Engineer: The target is a GyrI-like small molecule binding domain-containing protein from Pseudonocardiaceae, possibly just one domain of it.

Target sequence: MTTDAVPTTPHLAAADEPELVVAPATTFVSLRGSGRPGTEAFYRAKRTVRTVERALPPARRVPGAGDVVEILYRYPEGSAPVGIADFYWVNPVDDLEYRVLAQVDPATTDEELAAAADGADVELHTLPGRLVVQVLHRGPFADERRTLADLGSLAAGHGLRRVGDHHEIHLDPFTASTPQDHLRTILRDPVGR

Starting minibinder, 94 residues: GVDEADRELEEYRRGLEEVLAKLASGSLSDEELRQGFELLRSFKVAFLEMWRVFESLPPEDAARLRRELNEVFDLMEEVNKRLWKLRRARKAAQ

Predicted complex (target, then binder):
């Protein structure tokens, strides 16, 4: 496999078909949570992160990020191992641990965050530039099961496996009542040999 | 076709409901617990194959069948949660 031709992607862009790319380094306001996505706690975490991000100085906002919220998912140490395709099929989904993320300028400081947090238990979190497989998923979250199978096939075809947390980037805002047919979600997994 | 997909989905729904009933009664043997996990694995394989078939159907049929498939998947997730809880409880008692 030649990796010298692997393109770099903008953070908030993905192809409609699975692709192998280099994702850029990013910085976030982050809130940890656990349990099943789509619960009241999950939506409260999303609102908290957004509120804190908006309370930061305007210079810390990232152009184009808008209302984008991102999630990093993992299962606890000791859970049954999962790959890309079967991420949601093996372990009980209630076991998930996650970070809810809102992107901020990398110059953002812990002092600025503490001032904006107003007591919320948030922290700065960074992801490095890294090799990923990704795809733009259009439609209901339930259909991600099929999209992740395609993403896993791409990684396997390159002899790569997921080497970090499963990353979902929600390009469109949603609540529990939002119709899902038109939602856009980037499914992104860091990969390595 | 459409009729075979409907029948296969109903068979999985029925099997999952039977596992849920046995879980509720507290009567699952170790072999039945193993069989329950095998049913889940069977459904995961069937899910992907059915999804591929649905992609070739007229849009209205495909949309209905995907909705029904996802309903059976939700039932599978509830069964999976309960089977894991039972397996963990039995390991803790050993």
């Amino acid at each position: 496999m030649t990796t010298d031709a692997v393109p770099t992607t903008p953070h908030l862009a993905a192809a409609d078909e699975p692709e192998l790319v280099v994702a850029p380094a990013t910085t976030f306001v982050s809130l940890r949570g656990s349990g099943r996505p789509g619960t009241e706690a999950f939506y409260r975490a999303k609102r908290t992160v957004r509120t804190v991000e908006r309370a930061l100085p305007p210079a810390r906002r990232v152009p184009g990020a808008g209302d984008v919220v991102e999630i990093l998912y993992r299962y606890p140490e000791g859970s049954a191992p999962v790959g890309i395709a079967d991420f949601y099929w093996v372990n009980p989904v209630d076991d998930l641990e996650y970070r809810v993320l809102a992107q901020v300028d990398p110059a953002t400081t812990d002092e600025e965050l503490a001032a904006a947090a107003d007591g919320a238990d948030v922290e700065l979190h960074t992801l490095p530039g890294r090799l990923v497989v990704q795809v733009l998923h259009r439609g209901p979250f339930a259909d991600e099961r099929r999209t992740l199978a395609d993403l896993g096939s791409l990684a396997a075809g390159h002899g790569l496996r997921r080497v970090g947390d499963h990353h979902e980037i929600h390009l469109d805002p949603f609540t529990a009542s939002t119709p899902q047919d038109h939602l856009r979600t980037i499914l992104r997994d860091p990969v390595g040999r | 076709g459409v009729d075979e997909a409907d029948r296969e989905l109903e068979e999985y729904r029925r099997g999952l409901e039977e596992v849920l009933a046995k879980l509720a009664s507290g009567s699952l043997s170790d072999e039945e617990l193993r069989q329950g996990f095998e049913l889940l694995r069977s459904f995961k394989v069937a899910f992907l194959e059915m999804w591929r078939v649905f992609e070739s159907l007229p849009p209205e049929d495909a949309a209905r069948l995907r909705r029904e498939l996802n309903e059976v998947f939700d039932l599978m997730e509830e069964v999976n949660k309960r089977l894991w809880k039972l397996r963990r409880a039995r390991k803790a008692a050993q």

What is the site like?

Analyst: It spans target loops bearing Arg36, Trp89 and Val90, and helical stretches bearing Asp94, Asp95, Asp143, Arg145 and Arg146. The binder meets it with helices 2 and 3. Every structure and outcome here is a computed prediction, with no experiment to confirm it.

Engineer: What does Leu40Asn do in the binder's helix 2?

Analyst: It ranks worse than the starting design, our incumbent. Leu40 has no steady target contact, yet the mutant has no reliable placement. The contacts don't explain this.

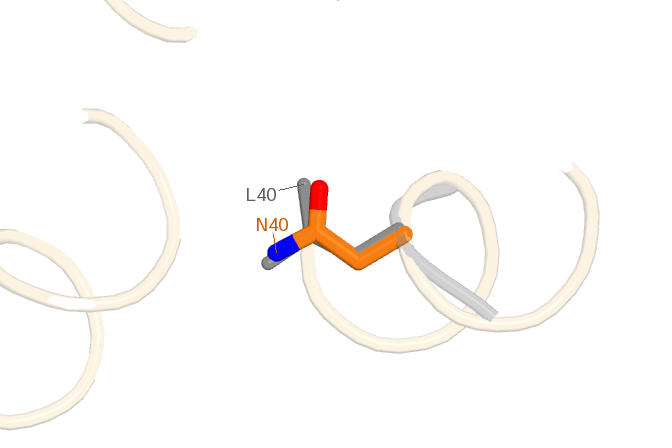
Leu40Asn overlaid on the earlier pose, old side chain gray and new orange, with no target residue (otherwise blue) near enough to draw. The close-ups each come from a single predicted structure, whose polar contacts are dashed; the discussion ignores those that don't recur across predictions.

Engineer: And Glu77Lys, in helix 3?

Analyst: That ranks far worse. Glu77 forms salt bridges with the target's Arg36 and Arg145. Lysine puts a positive charge beside both, so repulsion may be why the binder's position becomes uncertain.

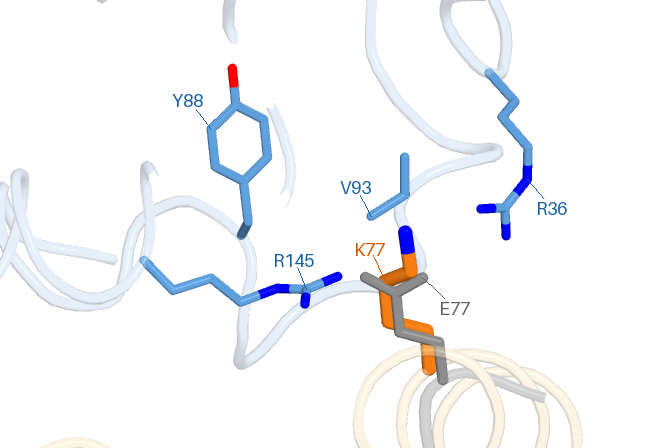
Glu77Lys overlaid on the earlier pose, with target Arg36, Tyr88, Val93 and Arg145.

Engineer: How about Leu48Tyr, in helix 2?

Analyst: The mutant ranks worse. Leu48 rests against the target's Ala149, and with tyrosine no convincing complex emerges. The larger, more polar ring may fit that small surface poorly.

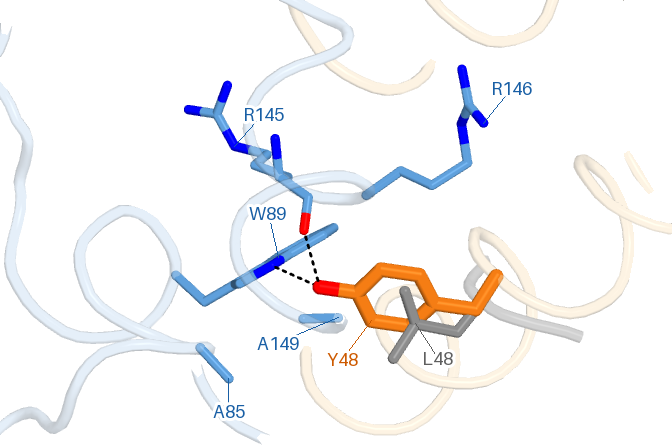
Leu48Tyr with target Ala85, Trp89, Arg145, Arg146 and Ala149.

Engineer: What comes of Asn70Lys, in helix 3?

Analyst: It ranks far worse. Asn70 touches the target's Ala142 and hydrogen-bonds to Asp143 and Arg145. A short, neutral amide can serve both charges, which a long, positive lysine probably cannot. The mutant's placement is unresolved.

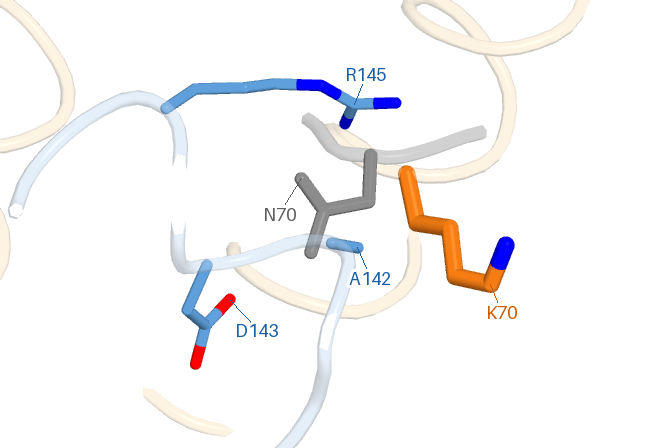
Asn70Lys overlaid on the earlier pose, with target Ala142, Asp143 and Arg145.

Engineer: What about Lys44Ile + Phe47Val + Arg52Leu + Asn80Gln?

Analyst: Together they rank far worse. In helix 2, Lys44 lies against the target's Trp89 and hydrogen-bonds to its backbone, Phe47 contacts Trp89 and Arg145, and Arg52 has no steady partner. In helix 3, Asn80 bonds to the target's Val90 backbone. Losing an aromatic ring or adding beta-branched residues to a helix could hurt, but there is no dependable model, and no mutation is isolated.

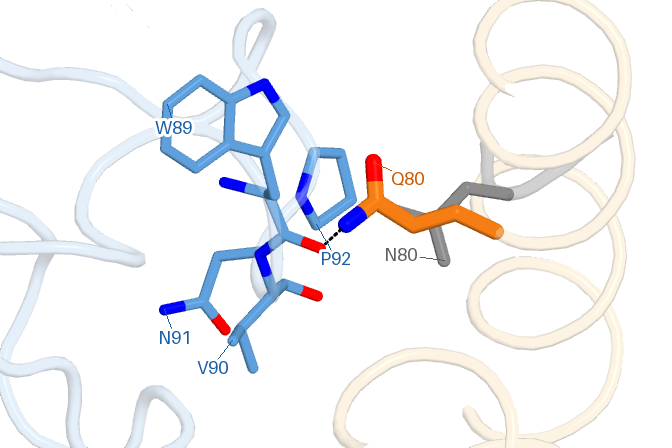
Asn80Gln with target Trp89, Val90, Asn91 and Pro92.

Engineer: And Phe47Gly + Glu77Asp + Lys81Arg + Arg88Ser?

Analyst: This set also ranks far worse, with no clear docking. Glycine removes the ring beside the target's Trp89, and aspartate shortens the reach toward its arginines. In helix 3, Lys81 and Arg88 form salt bridges with the target's Asp94 and Asp95 respectively; arginine keeps the first charge, while serine drops the second. Any of these could contribute.

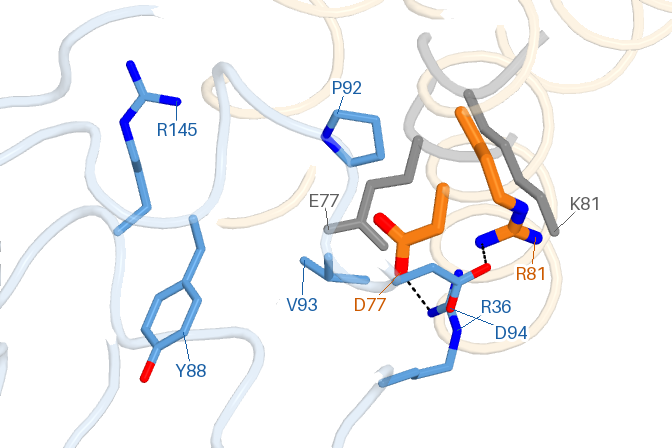
Glu77Asp and Lys81Arg with target residues including Arg36, Asp94 and Arg145.

Engineer: How does Phe47Tyr fare?

Analyst: It ranks far better and becomes the incumbent. The ring still lies against the target's Trp89 and Arg145. Binder Phe43 now reaches Trp89 and Leu48 reaches Arg146, while Arg145 loses its hydrogen bond from binder Asn70 and its salt bridge from Asp74. Helix 2 may seat more snugly, though the added hydroxyl shows no bond of its own to explain the gain.

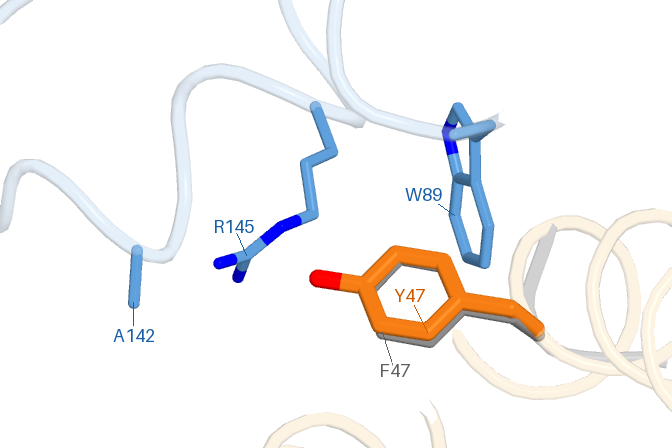
Phe47Tyr with target Trp89, Ala142 and Arg145.

Engineer: What does Lys44Phe do on that background?

Analyst: It ranks far worse. In the incumbent, Lys44 touches the target's Trp89 and forms a salt bridge with Asp86. Phenylalanine is bulky and offers no polar group, which may be why the binder cannot be placed reliably.

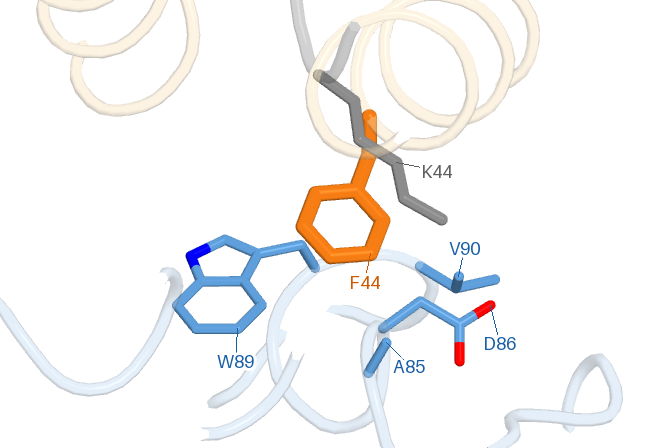
Lys44Phe with target Ala85, Asp86, Trp89 and Val90.

Engineer: And Phe43Pro + Glu55Ala + Asn80Asp + Arg88Asp?

Analyst: The combination ranks far worse, and its geometry is uncertain. Proline removes a ring from the target's Trp89 and may distort helix 2, whereas Glu55 only grazes the target's Arg146. Asp80's side chain cannot donate a hydrogen bond to the target's Val90, and Asp88 would face like-charged Asp95. Their effects can't be separated.

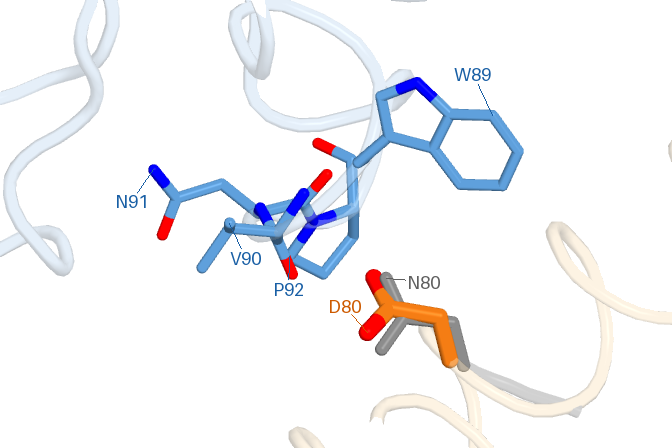
Asn80Asp overlaid on the earlier pose, with target Trp89, Val90, Asn91 and Pro92.

Engineer: How about Trp51Tyr, in helix 2?

Analyst: That one ranks worse. Tyrosine keeps tryptophan's contacts with the target's Asp143 and Arg146 and adds a hydrogen bond to Asp143, while binder Asn70 regains its bond to Arg145. The contacts don't account for the drop, and extra hydrogen bonds evidently don't guarantee a better rank.

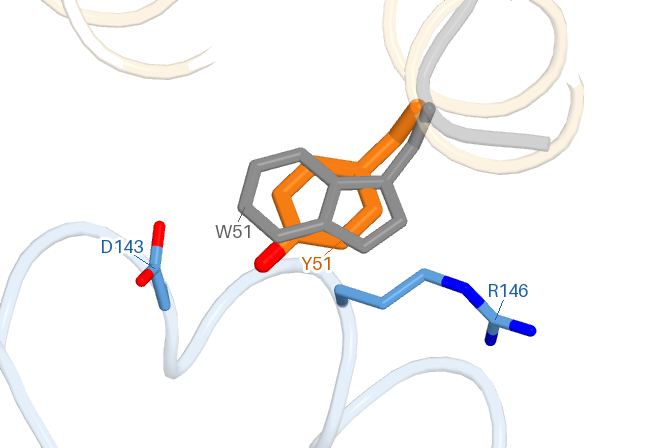
Trp51Tyr with target Asp143 and Arg146.

Engineer: What about Phe73Tyr, in helix 3?

Analyst: It ranks better, so Tyr73 joins Tyr47 in the incumbent. The ring stays against the target's Trp89 and Arg145, and the residue gains a hydrogen bond to the Tyr88 backbone. Binder Asn70 also bonds to Arg145, and Glu77 to the target's Val93 backbone. The hydroxyl plausibly anchors a ring that already fits.

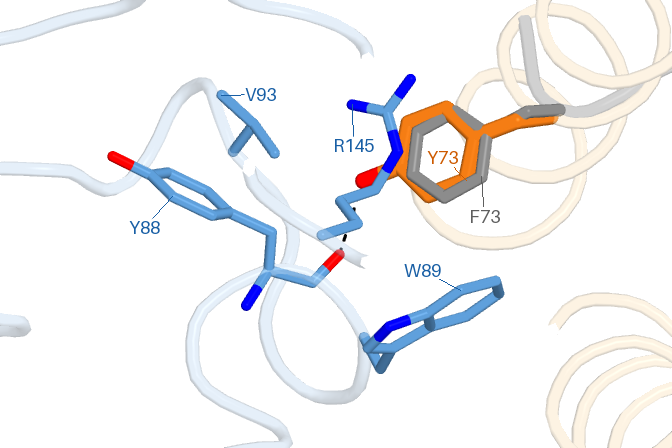
Phe73Tyr with target Tyr88, Trp89, Val93 and Arg145.

Engineer: And Lys44His?

Analyst: The mutant ranks far worse. In this incumbent, Lys44 simply leans on the target's Trp89, and with histidine no trustworthy arrangement appears. That contact alone doesn't explain so large a fall.

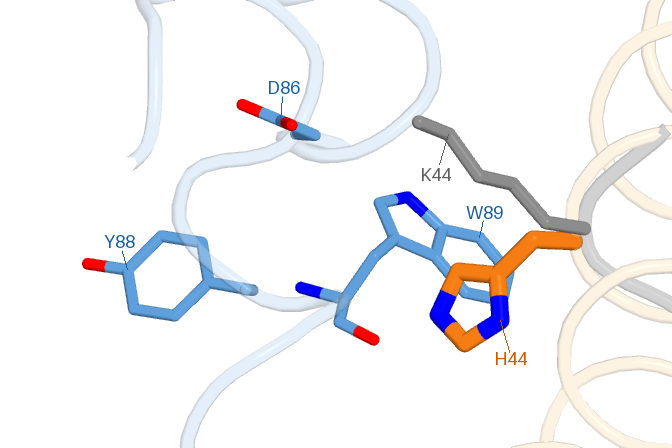
Lys44His overlaid on the earlier pose, with target Asp86, Tyr88 and Trp89.

Engineer: What happens with Tyr47Phe + Trp51Tyr + Tyr73Phe + Glu77Tyr?

Analyst: It ranks far worse, with no settled binding mode. It removes both favorable hydroxyls near the target's Trp89 and shrinks the ring by Asp143. It also puts a bulky ring where Glu77 pairs with the target's Arg36 and bonds to Val93. The reversions probably cost something, but their share is unknown.

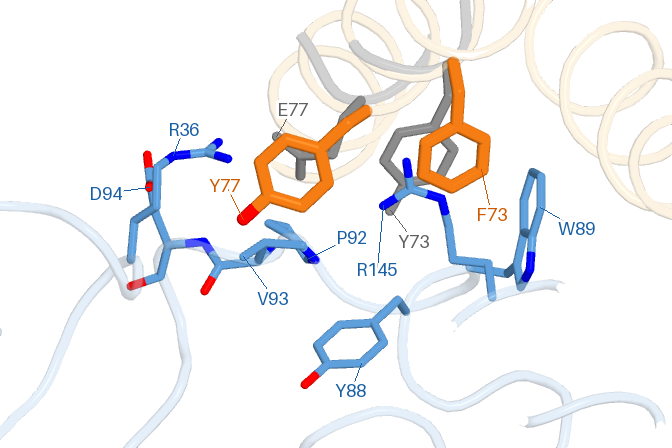
Glu77Tyr and Tyr73Phe overlaid on the earlier pose, with target residues including Arg36, Tyr88, Trp89 and Val93.

Engineer: And Trp51Val + Tyr73Phe + Asn80Leu + Arg88His?

Analyst: These rank far worse too. Val51 touches the target's Arg146 but no longer Asp143. Phe73 loses the bond to the target's Tyr88, Leu80 trades the Val90 bond for glancing contact with that loop, and His88 loses the Asp95 salt bridge. Binder Tyr47 gains a bond to Arg145, but Leu48 leaves Arg146, and Asn70 leaves Ala142 and Asp143. The interface seems to loosen broadly, with no single cause isolated.

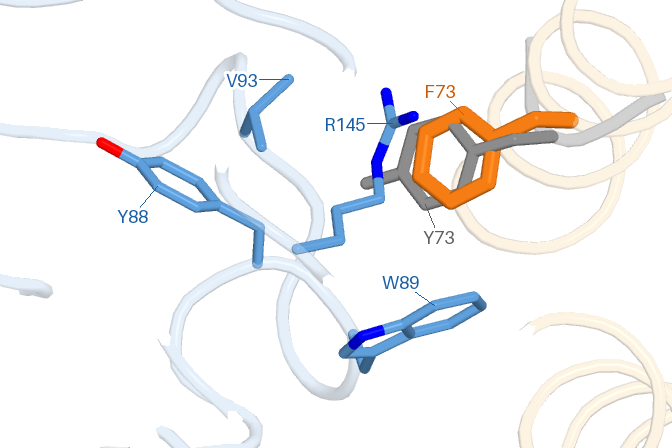
Tyr73Phe with target Tyr88, Trp89, Val93 and Arg145.

Engineer: What about Lys44His + Trp51Tyr + Glu60Ala + Glu77Gln?

Analyst: This mutant ranks better, and all four mutations enter the incumbent. His44 contacts the target's Asp86 as well as Trp89, to which it hydrogen-bonds. Tyr51 keeps its packing and bonds to Asp143, while binder Asn70 loses its own bond there. Gln77 gives up the Arg36 salt bridge but bonds to the target's backbone at both Tyr88 and Val93. Position 60, in helix 3, has no steady contact either way.

Lys44His and Trp51Tyr each rank worse alone, the former by far, so their effects appear to depend on context. No one mutation can take the credit.

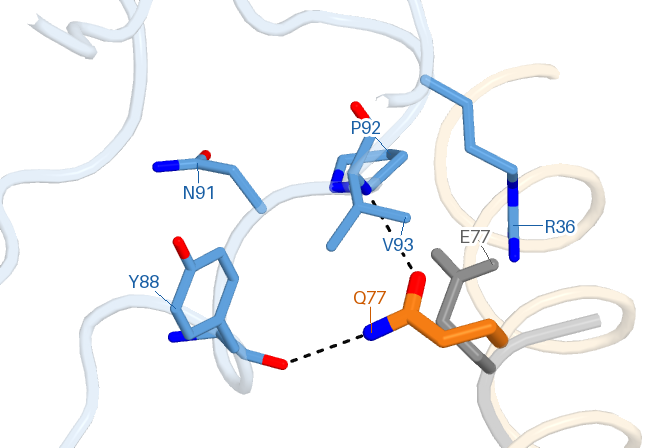
Glu77Gln with target Arg36, Tyr88, Asn91, Pro92 and Val93.

Engineer: How does Met76Arg fare, in helix 3?

Analyst: It ranks far worse, so the incumbent stands. Met76 lies against the target's Trp89, and the mutant cannot be confidently positioned. Arginine probably brings a charge into a spot suited to nonpolar packing.

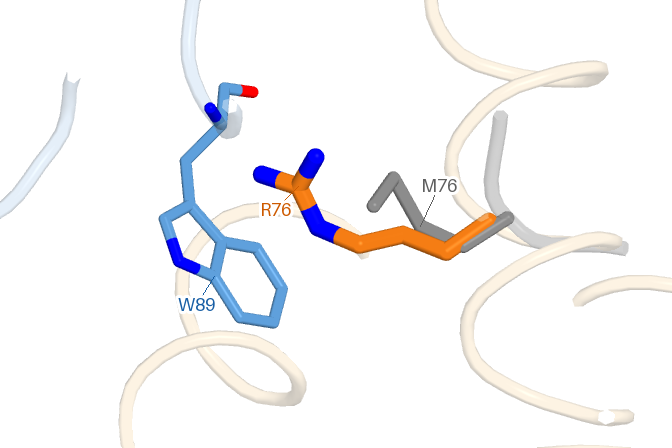
Met76Arg overlaid on the earlier pose, with target Trp89.

Engineer: Which design is best overall?

Analyst: The one carrying Lys44His + Phe47Tyr + Trp51Tyr + Glu60Ala + Phe73Tyr + Glu77Gln. It ranks far better than the start, and its predicted interface is confident.

Final sequence: GVDEADRELEEYRRGLEEVLAKLASGSLSDEELRQGFELLRSFHVAYLEMYRVFESLPPADAARLRRELNEVYDLMQEVNKRLWKLRRARKAAQ

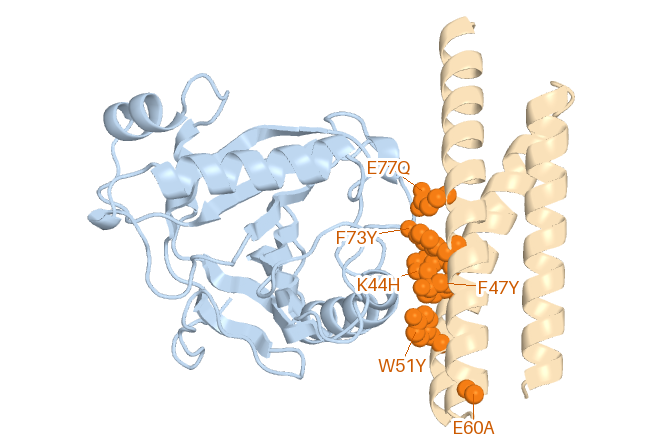
The final complex, target pale blue and binder pale orange, with side chains that differ from the start as orange spheres.

Engineer: So what does this target want from a binder?

Analyst: The predictions favor aromatic and nonpolar side chains around its Trp89, supplied by binder Phe43, Tyr47, Tyr73 and Met76. Those tyrosines have the clearest support, since each improves the rank alone. In the final model both also lie against the target's Arg145, with Tyr47 hydrogen-bonding to it and Tyr73 to the Tyr88 backbone.

Around that core, they favor neutral hydrogen-bonding groups: binder Asn70 toward Arg145, and Gln77, Asn80 and Trp84 toward the target's backbone. Binder Leu48 covers Ala149, while Lys81 and Arg88 offer positive charge to Asp94 and Asp95, though neither charge is tested alone. His44, Tyr51 and Gln77 are supported only as a set, along with Ala60.

The predictions disfavor positive charge at binder positions 70, 76 and 77, phenylalanine at 44, tyrosine at 48, and asparagine at 40, even though Leu40 makes no steady contact with the target.